The target is the ATP-dependent DNA helicase RecQ from Staphylococcus, an enzyme that unwinds DNA; the sequence shown may be only one of its domains. Every structure and outcome below is computed, not measured, so any statement about binding is a prediction.

Target sequence: MILQLKKLLSNEVEVFTTPFKQKATEKVFINTVEGVDRVLFSQLVEVRKKLSDKLTIAPVSIFSDYTLEEFAKRKPASKQDMINIDGVGSYKLKHYCPAFLETIQNYKAKV

The binder is an antibody Fv, with a heavy variable chain (HC) and a light variable chain (LC), each numbered sequentially from its first residue.

Starting design: VH: QVQLVQSGAELKKPGASVKLSCKASGYTFTKSNISWVKQATGQGLEWIGEILILALVTYYNEKFKGRATLTADKSTSTAYMELRSLRSEDSAVYFCARSTPESPLDIWGTGTTVTVSS VL: DIQMTQSPSSLSASVGDRVTITCKASDHLAGVLAWYQQKPGQAPRLLISGASKLQTGVPSRFSGSGTGKDYTLTISSLQPEDFATYYCQQDVSIPDTFGGGTKVEIK

Modelled complex:
Amino acid sequence: MILQLKKLLSNEVEVFTTPFKQKATEKVFINTVEGVDRVLFSQLVEVRKKLSDKLTIAPVSIFSDYTLEEFAKRKPASKQDMINIDGVGSYKLKHYCPAFLETIQNYKAKV
Amino acid sequence: QVQLVQSGAELKKPGASVKLSCKASGYTFTKSNISWVKQATGQGLEWIGEILILALVTYYNEKFKGRATLTADKSTSTAYMELRSLRSEDSAVYFCARSTPESPLDIWGTGTTVTVSS
Amino acid sequence: DIQMTQSPSSLSASVGDRVTITCKASDHLAGVLAWYQQKPGQAPRLLISGASKLQTGVPSRFSGSGTGKDYTLTISSLQPEDFATYYCQQDVSIPDTFGGGTKVEIK
Repeated sequence: MILQLKKLLSNEVEVFTTPFKQKATEKVFINTVEGVDRVLFSQLVEVRKKLSDKLTIAPVSIFSDYTLEEFAKRKPASKQDMINIDGVGSYKLKHYCPAFLETIQNYKAKV
Repeated sequence: QVQLVQSGAELKKPGASVKLSCKASGYTFTKSNISWVKQATGQGLEWIGEILILALVTYYNEKFKGRATLTADKSTSTAYMELRSLRSEDSAVYFCARSTPESPLDIWGTGTTVTVSS
Repeated sequence: DIQMTQSPSSLSASVGDRVTITCKASDHLAGVLAWYQQKPGQAPRLLISGASKLQTGVPSRFSGSGTGKDYTLTISSLQPEDFATYYCQQDVSIPDTFGGGTKVEIK
């Protein structure tokens, strides 16, 4: 994806509302505290697991926890929204994103 | 030198099957996907499907309605496409082409001509 | 399926001319579009990925642009080796789809 945003958001920011802050220096934990929908995140982790098993690759090679937390926070509705999230390139948009978009859409329809 | 070498021309009758091969060299085969693309004489390009080599996962264009089967042999770095129940409109040049997470179809085979004559 | 409408279907041009080929998609592509060149009897050659990323070894006279549904391939100064057929391809959604092609002929 040629319009991928710079990783300026990779700067460390620490805000803690969970009991597990051992890796509090990770960007993922900061985003977790700042409005990440944990029910949706848990569902997205299951989608990632199913894909990684099917494709015989590590779960992080699908999407990082940081990217899944961004999905749970931003709740993208389209591939156009997805491409603007760090960690989403053209290959992943084509092969991985449909399963995540479907899960997000179904989740939003229930709440 | 990265290349895809395709099998030779095929002459078939309607109703028969054909199995085309595409041998990769010069790169790590399992880090790529192989797509198959049809081009009838004087016509444009039509995507048939792809196979993700690492896990051998396949995706197909519905137009081929399960008549096409994509496989690969990792030990010989060779991808295959079988097309069943051949019709005269299946007469075309069939290309295999490589894609990777970093690039769309960046390396193409030279094509295999399939002629289906009644 | 995303339909790709390419125009013109053919054009005649002279060496040195500026050539513009357009490709319109039936749905938004998020910039995920490729351009290929094909000469008679040969396989297609990738020129541009991601709407505007020039591939290694492709002359700088080729450029691509566009967003959403509308994309353009431009050849700034046509050379003898550029007479070929050009195809766009969306690579954002399965099945992949190609435009109908633009044949660029010598005037």

How does this design sit? HC covers the target's K54 and L55 and reaches Y91 and H95. There E50 forms a salt bridge with K94 and a hydrogen bond to H95, N33 hydrogen-bonds to Y91, L52 packs on H95, P101 lies against Y91, and A55 and V57 rest on L55, with V57 also touching K54. LC covers K79, Q80, I83, S90, L93 and K94. Its D91 and D96 both form salt bridges with K94, A30 packs on Q80 and I83, V32 on S90, and I94 on K94, while V92 packs on L93 and gives K79 a backbone hydrogen bond.

Each trial changes the working design, which moves on only when a variant ranks better.

### Trial 1: HC A55R and P101V

What happens when a small residue becomes a long, charged one, and a nearby proline becomes valine? In HC, A55 packs on the target's L55, and P101 packs on Y91. The pair is strongly disfavored by the calculation, and the working design stays as it was. The model finds no dependable placement for this variant, so its new contacts can't be read. One plausible reason is that arginine brings bulk and charge to a spot where alanine met a nonpolar leucine.

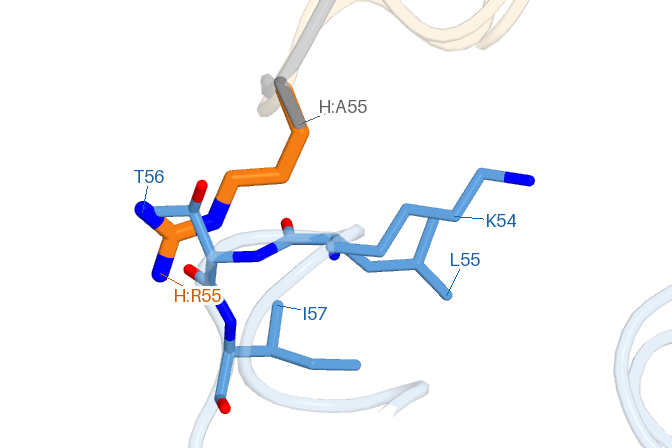
HC A55R laid onto the earlier design's pose, with the old side chain gray, the new one orange and the target's K54, L55, T56 and I57 blue. In every panel, a dashed line is a polar contact in that particular model; the text goes by what most predictions agree on, which may be fewer bonds.

### Trial 2: HC Y59R, LC S93G and LC D96F

Can LC give up an acid beside a lysine while two neighbors also change? HC Y59 sits near the target's K54 and H95 with little contact, LC S93 is similarly light against K79 and K94, and LC D96 holds a salt bridge with K94. The triple replacement is predicted to bind much more weakly, and the working design is kept. No trustworthy arrangement emerges to show new contacts. Phenylalanine has no charge to pair with K94, which may be part of the trouble.

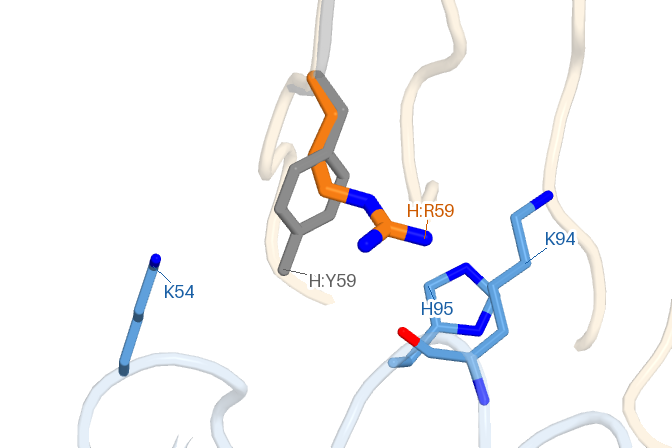
HC Y59R laid onto the earlier design's pose, near the target's K54, K94 and H95.

### Trial 3: HC N33F, HC E50Q and LC A30D

How much do charge and polarity matter at three contact points? HC N33 hydrogen-bonds to the target's Y91, HC E50 pairs with K94 and hydrogen-bonds to H95, and LC A30 packs on Q80 and I83. By the model, this variant is far less likely to bind, so the working design does not change. Its placement is too uncertain to interpret. Glutamine resembles glutamate in size but is neutral, so losing the charge opposite K94 is a reasonable suspect, though the three effects can't be separated.

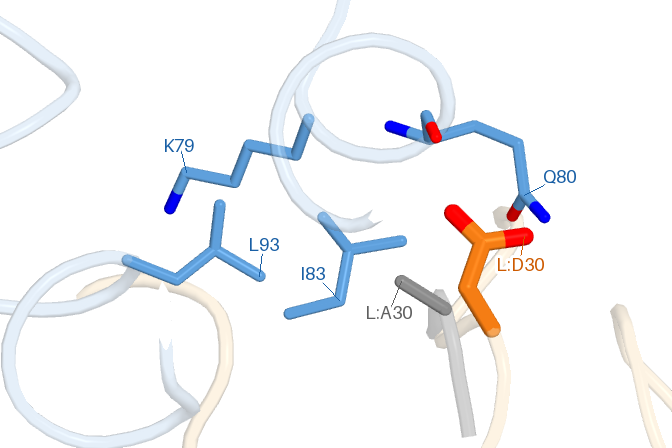
LC A30D laid onto the earlier design's pose, near the target's K79, Q80, I83 and L93.

### Trial 4: HC P101R and LC A30V

What if HC gains a long polar side chain and LC a slightly larger nonpolar one? HC P101 packs on the target's Y91; LC A30 packs on Q80 and I83. Together the replacements rank better, and both join the working design. R101 still packs on Y91 and adds a hydrogen bond to Y96, while V30 keeps its predecessor's partners. Valine's extra nonpolar surface near I83 probably helps, but the trial doesn't divide the credit.

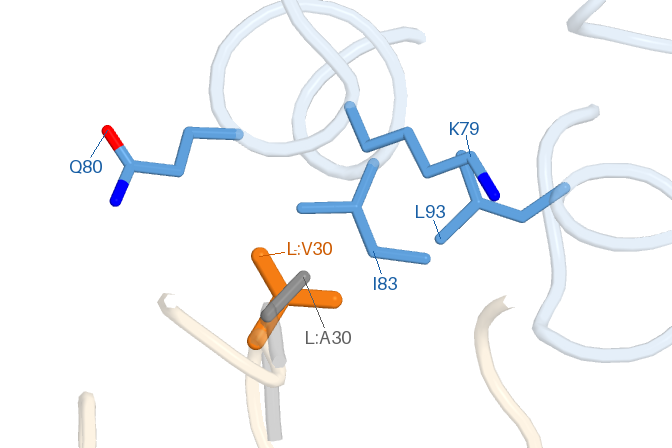
LC A30V near the target's K79, Q80, I83 and L93.

### Trial 5: LC V32L and LC D91W

Can larger nonpolar or aromatic side chains serve LC near S90 and K94? V32 packs on the target's S90, and D91 forms a salt bridge with K94. The calculation disfavors the change, so neither replacement is carried forward. L32 and W91 both pack on S90, and LC S93 gains a hydrogen bond to K79. However, the D91 salt bridge goes, as do the HC hydrogen bonds from N33 to Y91 and from R101 to Y96. Losing several polar contacts at once is a likely reason.

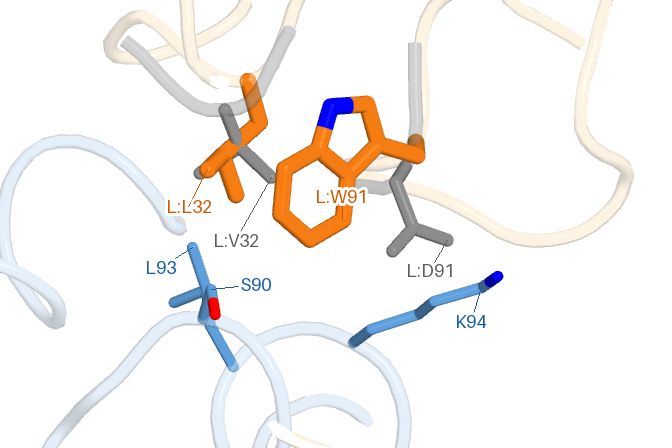
LC V32L and D91W near the target's S90, L93 and K94.

### Trial 6: HC A55G, LC H28E and LC S93Q

Does it pay to trim HC while giving LC more to offer a lysine? HC A55 packs on the target's L55, LC H28 packs on Q80, and LC S93 has only slight contact with K79 and K94. The trio is predicted to stabilize the complex, and all three replacements enter the working design. G55 now makes only light contact with L55 and T56. On LC, E28 gives K79 a backbone hydrogen bond, Q93 hydrogen-bonds to it, and D27 forms a salt bridge with it. V30 and V92 pack on K79 too, though V92's backbone hydrogen bond is lost. Acidic and polar groups suit a positive lysine, which may explain the gain.

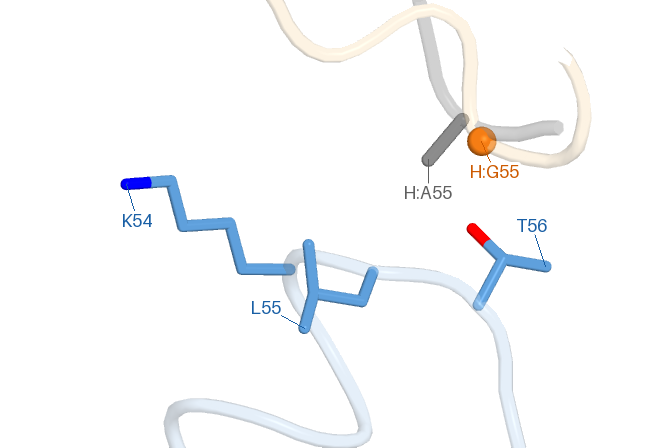
HC A55G near the target's K54, L55 and T56.

### Trial 7: HC Y59S and LC D27N

What do an aromatic ring on HC and an acid on LC contribute? HC Y59 lies close to the target's K54, L55 and H95 without packing firmly, and LC D27 forms a salt bridge with K79. The variant ranks worse, leaving the working design in place. Neither S59 nor N27 keeps a steady contact. The E50 salt bridge with K94 and E28's backbone hydrogen bond to K79 vanish as well. Asparagine is neutral and can't replace aspartate's charge pairing, a probable part of the loss.

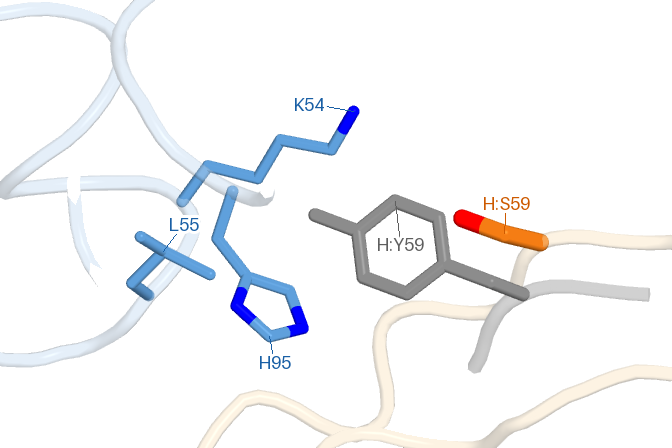
HC Y59S near the target's K54, L55 and H95.

### Trial 8: HC L52S and LC D27N

What if D27N is paired instead with a small polar residue on HC? HC L52 packs on the target's H95, and LC D27 again pairs with K79. This combination is predicted to destabilize the complex severely, and the working design stands. S52 merely grazes Y91, although HC Y59 now packs on H95. The K79 salt bridge disappears, along with E28's backbone hydrogen bond and V92's packing on that lysine. Serine offers much less nonpolar surface than leucine, which may add to the damage around K79.

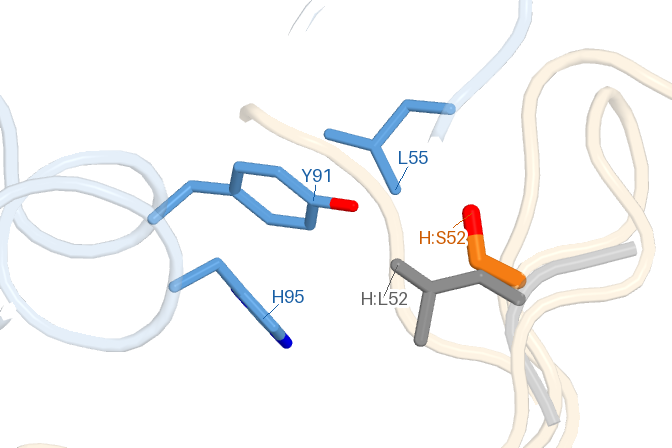
HC L52S near the target's L55, Y91 and H95.

### Trial 9: HC T100S, LC V92L and LC I94L

Do three conservative replacements leave the interface intact? HC T100 is barely in contact with the target's Y91, LC V92 packs on K79 and L93, and LC I94 packs on K94. The model considers the variant less likely to bind, so it is set aside. Locally little changes: S100 and L94 keep their partners, and L92 adds a backbone hydrogen bond to K79. Elsewhere, E50 loses its salt bridge with K94 and D27 its own with K79, and E28's backbone hydrogen bond also goes. Those lost charge pairs are the likeliest cause, but the contacts don't show which replacement disturbs them.

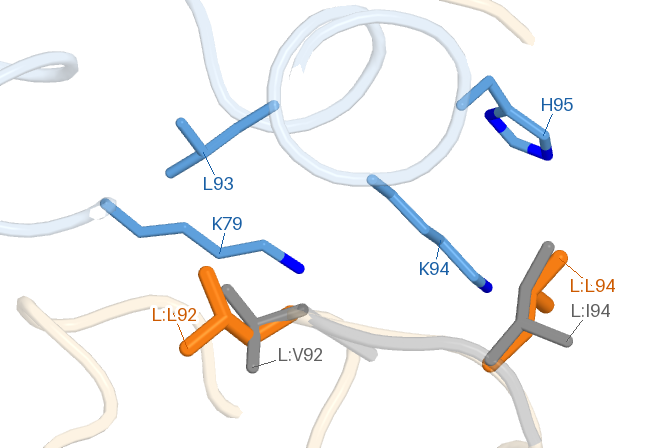
LC V92L and I94L near the target's K79, L93, K94 and H95.

### Trial 10: HC E50A and LC D96S

K94 has acids from both chains around it; what if one is removed from each? HC E50 forms a salt bridge with the target's K94 and a hydrogen bond to H95, and LC D96 forms another salt bridge with K94. The double replacement is disfavored by a wide margin, and the working design remains. The model can't place the variant reliably. Neither alanine nor serine carries a charge to balance the lysine, a simple explanation that fits.

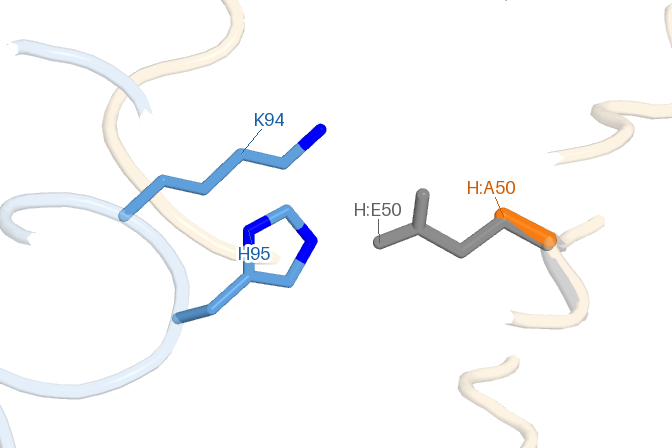
HC E50A laid onto the earlier design's pose, near the target's K94 and H95.

### Trial 11: HC E50L and LC V92S

Could a nonpolar residue replace the HC acid while a polar one replaces an LC valine? HC E50 contacts the target's K94 and H95 as before, and LC V92 packs on K79 and L93. Predicted binding is far weaker, so nothing is carried forward. With no believable pose, the new contacts stay unknown. Leucine can't form the salt bridge that glutamate makes with K94, which probably counts against it.

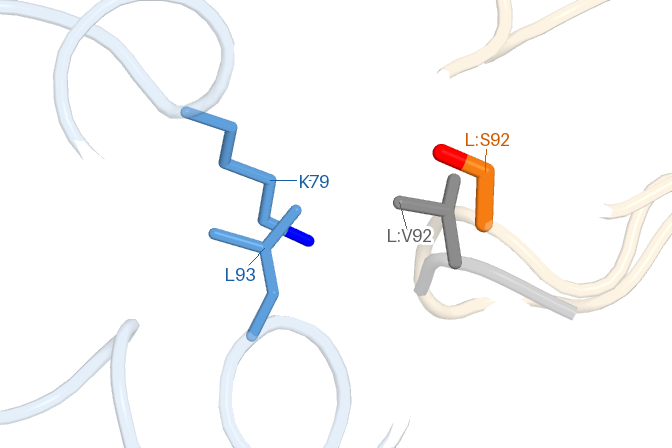
LC V92S near the target's K79 and L93.

### Trial 12: HC L54Y, HC G55S and HC R101E

What if R101 reverses its charge while two nearby HC residues grow? L54 and G55 have only faint contact, the first with the target's T56 and I57, the second with L55 and T56. R101 packs on Y91 and hydrogen-bonds to Y96, but its positive charge lies close to that of K92. The calculation sees essentially no difference, and the working design is retained. Y54 packs on I57, S55 on L55, and E101 on Y91, while E50 and Y59 gain packing on H95. The hydrogen bond to Y96 is lost, but so is the like-charge proximity, and such gains and losses may roughly cancel.

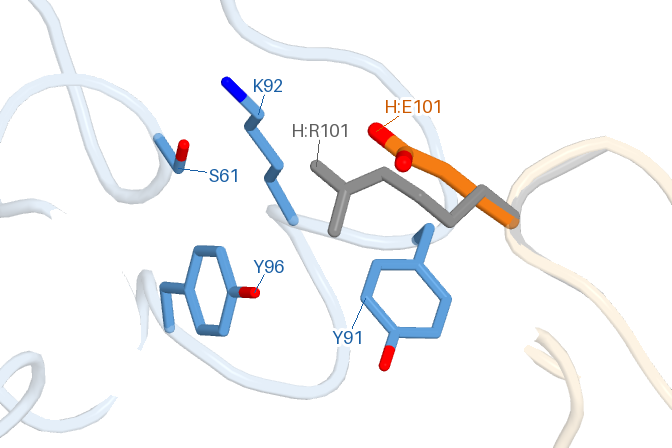
HC R101E near the target's S61, Y91, K92 and Y96.

### Trial 13: HC Y59I and LC E28L

Can nonpolar side chains stand in for a tyrosine and a glutamate? HC Y59 lies near the target's K54, L55 and H95, and LC E28 gives K79 a backbone hydrogen bond. The replacements are predicted to bind more weakly, and the working design is unchanged. I59 has slight contact with H95 alone. L28 only skims K79 and Q80, without the backbone hydrogen bond. Leucine also lacks a negative charge to suit K79, which may contribute.

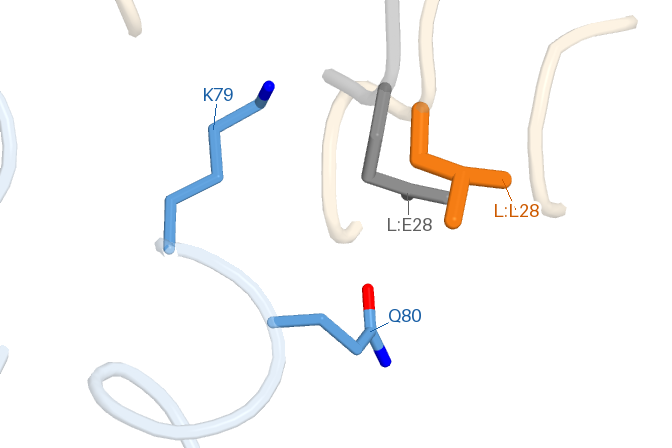
LC E28L near the target's K79 and Q80.

### Trial 14: LC I94R and LC D96Y

What if LC becomes more positive around K94? I94 packs on that target lysine, and D96 forms a salt bridge with it. The complex is predicted to be strongly destabilized, so the working design holds. No pose is dependable enough to describe. Arginine and lysine are both positive and should repel, while tyrosine lacks aspartate's charge; together they plausibly make this corner unfavorable.

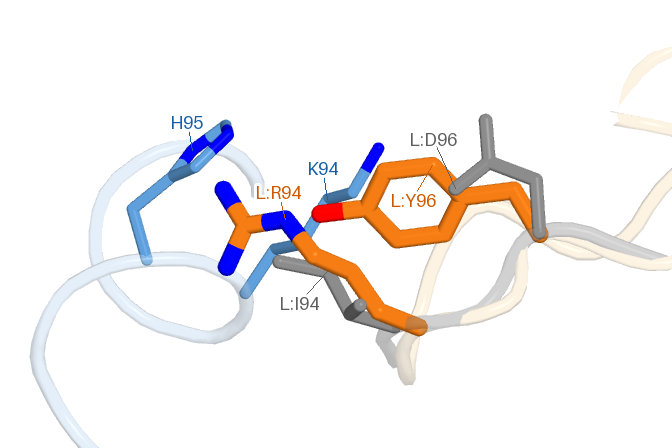
LC I94R and D96Y laid onto the earlier design's pose, near the target's K94 and H95.

### Trial 15: HC E50Q and HC R101Y

Can neutral residues replace both charged HC side chains? E50 pairs with the target's K94 and hydrogen-bonds to H95; R101 packs on Y91 and hydrogen-bonds to Y96, close to K92. The variant ranks worse and is not adopted. Q50 keeps the hydrogen bond to H95 but loses the salt bridge, while Y101 packs on Y91 and K92 without reaching Y96. The missing charge pair with K94 is the likelier culprit, though the trial can't isolate it.

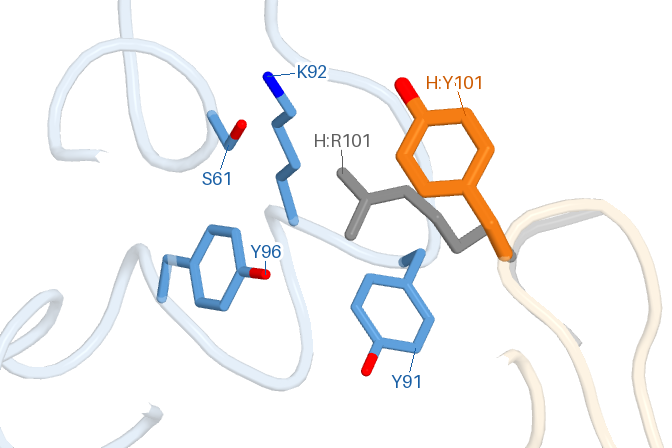
HC R101Y near the target's S61, Y91, K92 and Y96.

### Trial 16: HC L52F and LC D91Y

What do two aromatic rings do, one on each chain? HC L52 packs on the target's H95, and LC D91 forms a salt bridge with K94. The pair is favored by the calculation, and both replacements join the working design. F52 packs on L55 and I57 instead of H95, while LC Y91 lies only lightly against S90 and K94. N33 now packs on the target's Y91, and E50 and Y59 both pack on H95. Phenylalanine's broad nonpolar surface suits L55 and I57, which may outweigh the lost salt bridge.

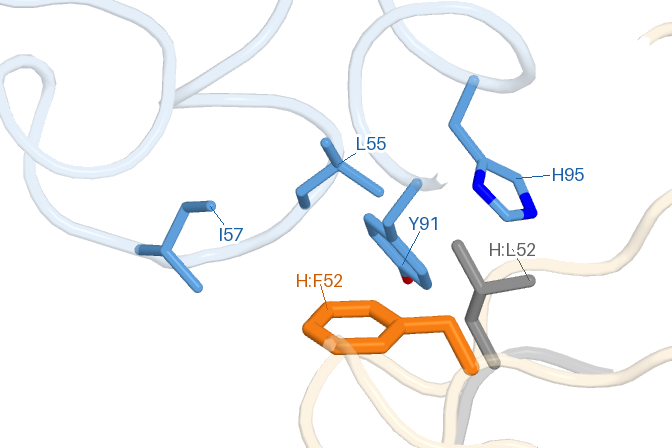
HC L52F near the target's L55, I57, Y91 and H95.

### Trial 17: HC E50Y and HC F52I

Could tyrosine take over from the acid while the new ring gives way to isoleucine? HC E50 forms a salt bridge with the target's K94 and both hydrogen-bonds to and packs on H95; F52 packs on L55 and I57. The variant ranks far worse, and the working design stays. Y50 packs on K94 and H95 and keeps a hydrogen bond to H95, but has no charge for K94. I52 has only thin contact with L55, Y91 and H95, and N33 loses its hold on Y91. The lost salt bridge is a probable factor, alongside the weaker packing.

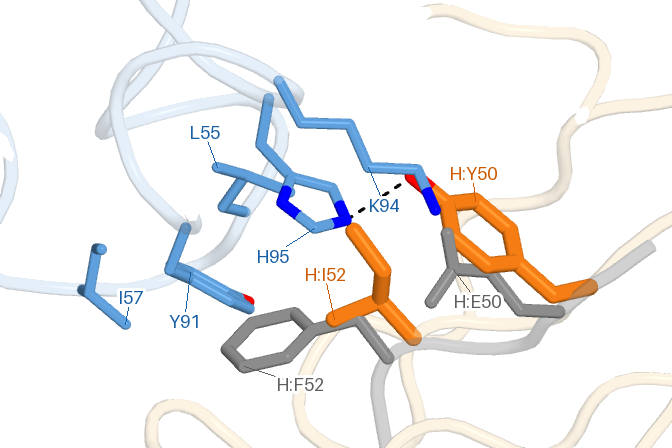
HC E50Y and F52I near the target's L55, I57, Y91, K94 and H95.

The best design overall is therefore the one from trial 16. It carries L52F, A55G and P101R in HC, and H28E, A30V, D91Y and S93Q in LC, and it ranks far better than the start.

Final design: VH: QVQLVQSGAELKKPGASVKLSCKASGYTFTKSNISWVKQATGQGLEWIGEIFILGLVTYYNEKFKGRATLTADKSTSTAYMELRSLRSEDSAVYFCARSTRESPLDIWGTGTTVTVSS VL: DIQMTQSPSSLSASVGDRVTITCKASDELVGVLAWYQQKPGQAPRLLISGASKLQTGVPSRFSGSGTGKDYTLTISSLQPEDFATYYCQQYVQIPDTFGGGTKVEIK

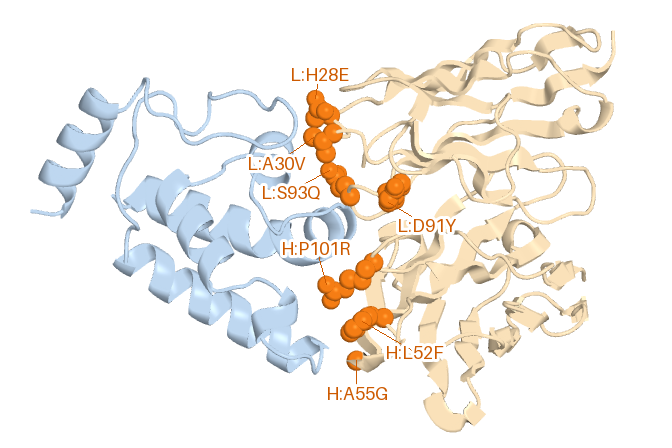
The whole final complex, with the target pale blue, the binder pale orange and the side chains that differ from the start shown as orange spheres.

### What this target wants from a binder

The predictions favor acids facing the target's lysines. HC E50 is the clearest case: glutamine, alanine, leucine and tyrosine all rank worse there, though always beside other replacements. LC D96 follows the same pattern with phenylalanine, serine and tyrosine. LC D27 does too, with asparagine tried twice. An acid is not essential at every such position, since LC Y91 replaces an aspartate in a better-ranked pair, whereas tryptophan there belongs to a worse one. Near K79, glutamate at LC 28 and glutamine at LC 93 look useful, and near K94 an added positive charge is best avoided.

Nonpolar contacts matter as well. HC 52 favors a broad ring against L55 and I57, with serine and isoleucine both in much worse variants. LC 30 favors valine over aspartate, and LC V92 is best left alone. HC 55 suits a small residue, and HC 59 seems to need its tyrosine. HC 101 is more forgiving: arginine appears in a gain and glutamate in a draw. Because nearly every lesson comes from combined replacements, each is best treated as a guide to the next single test.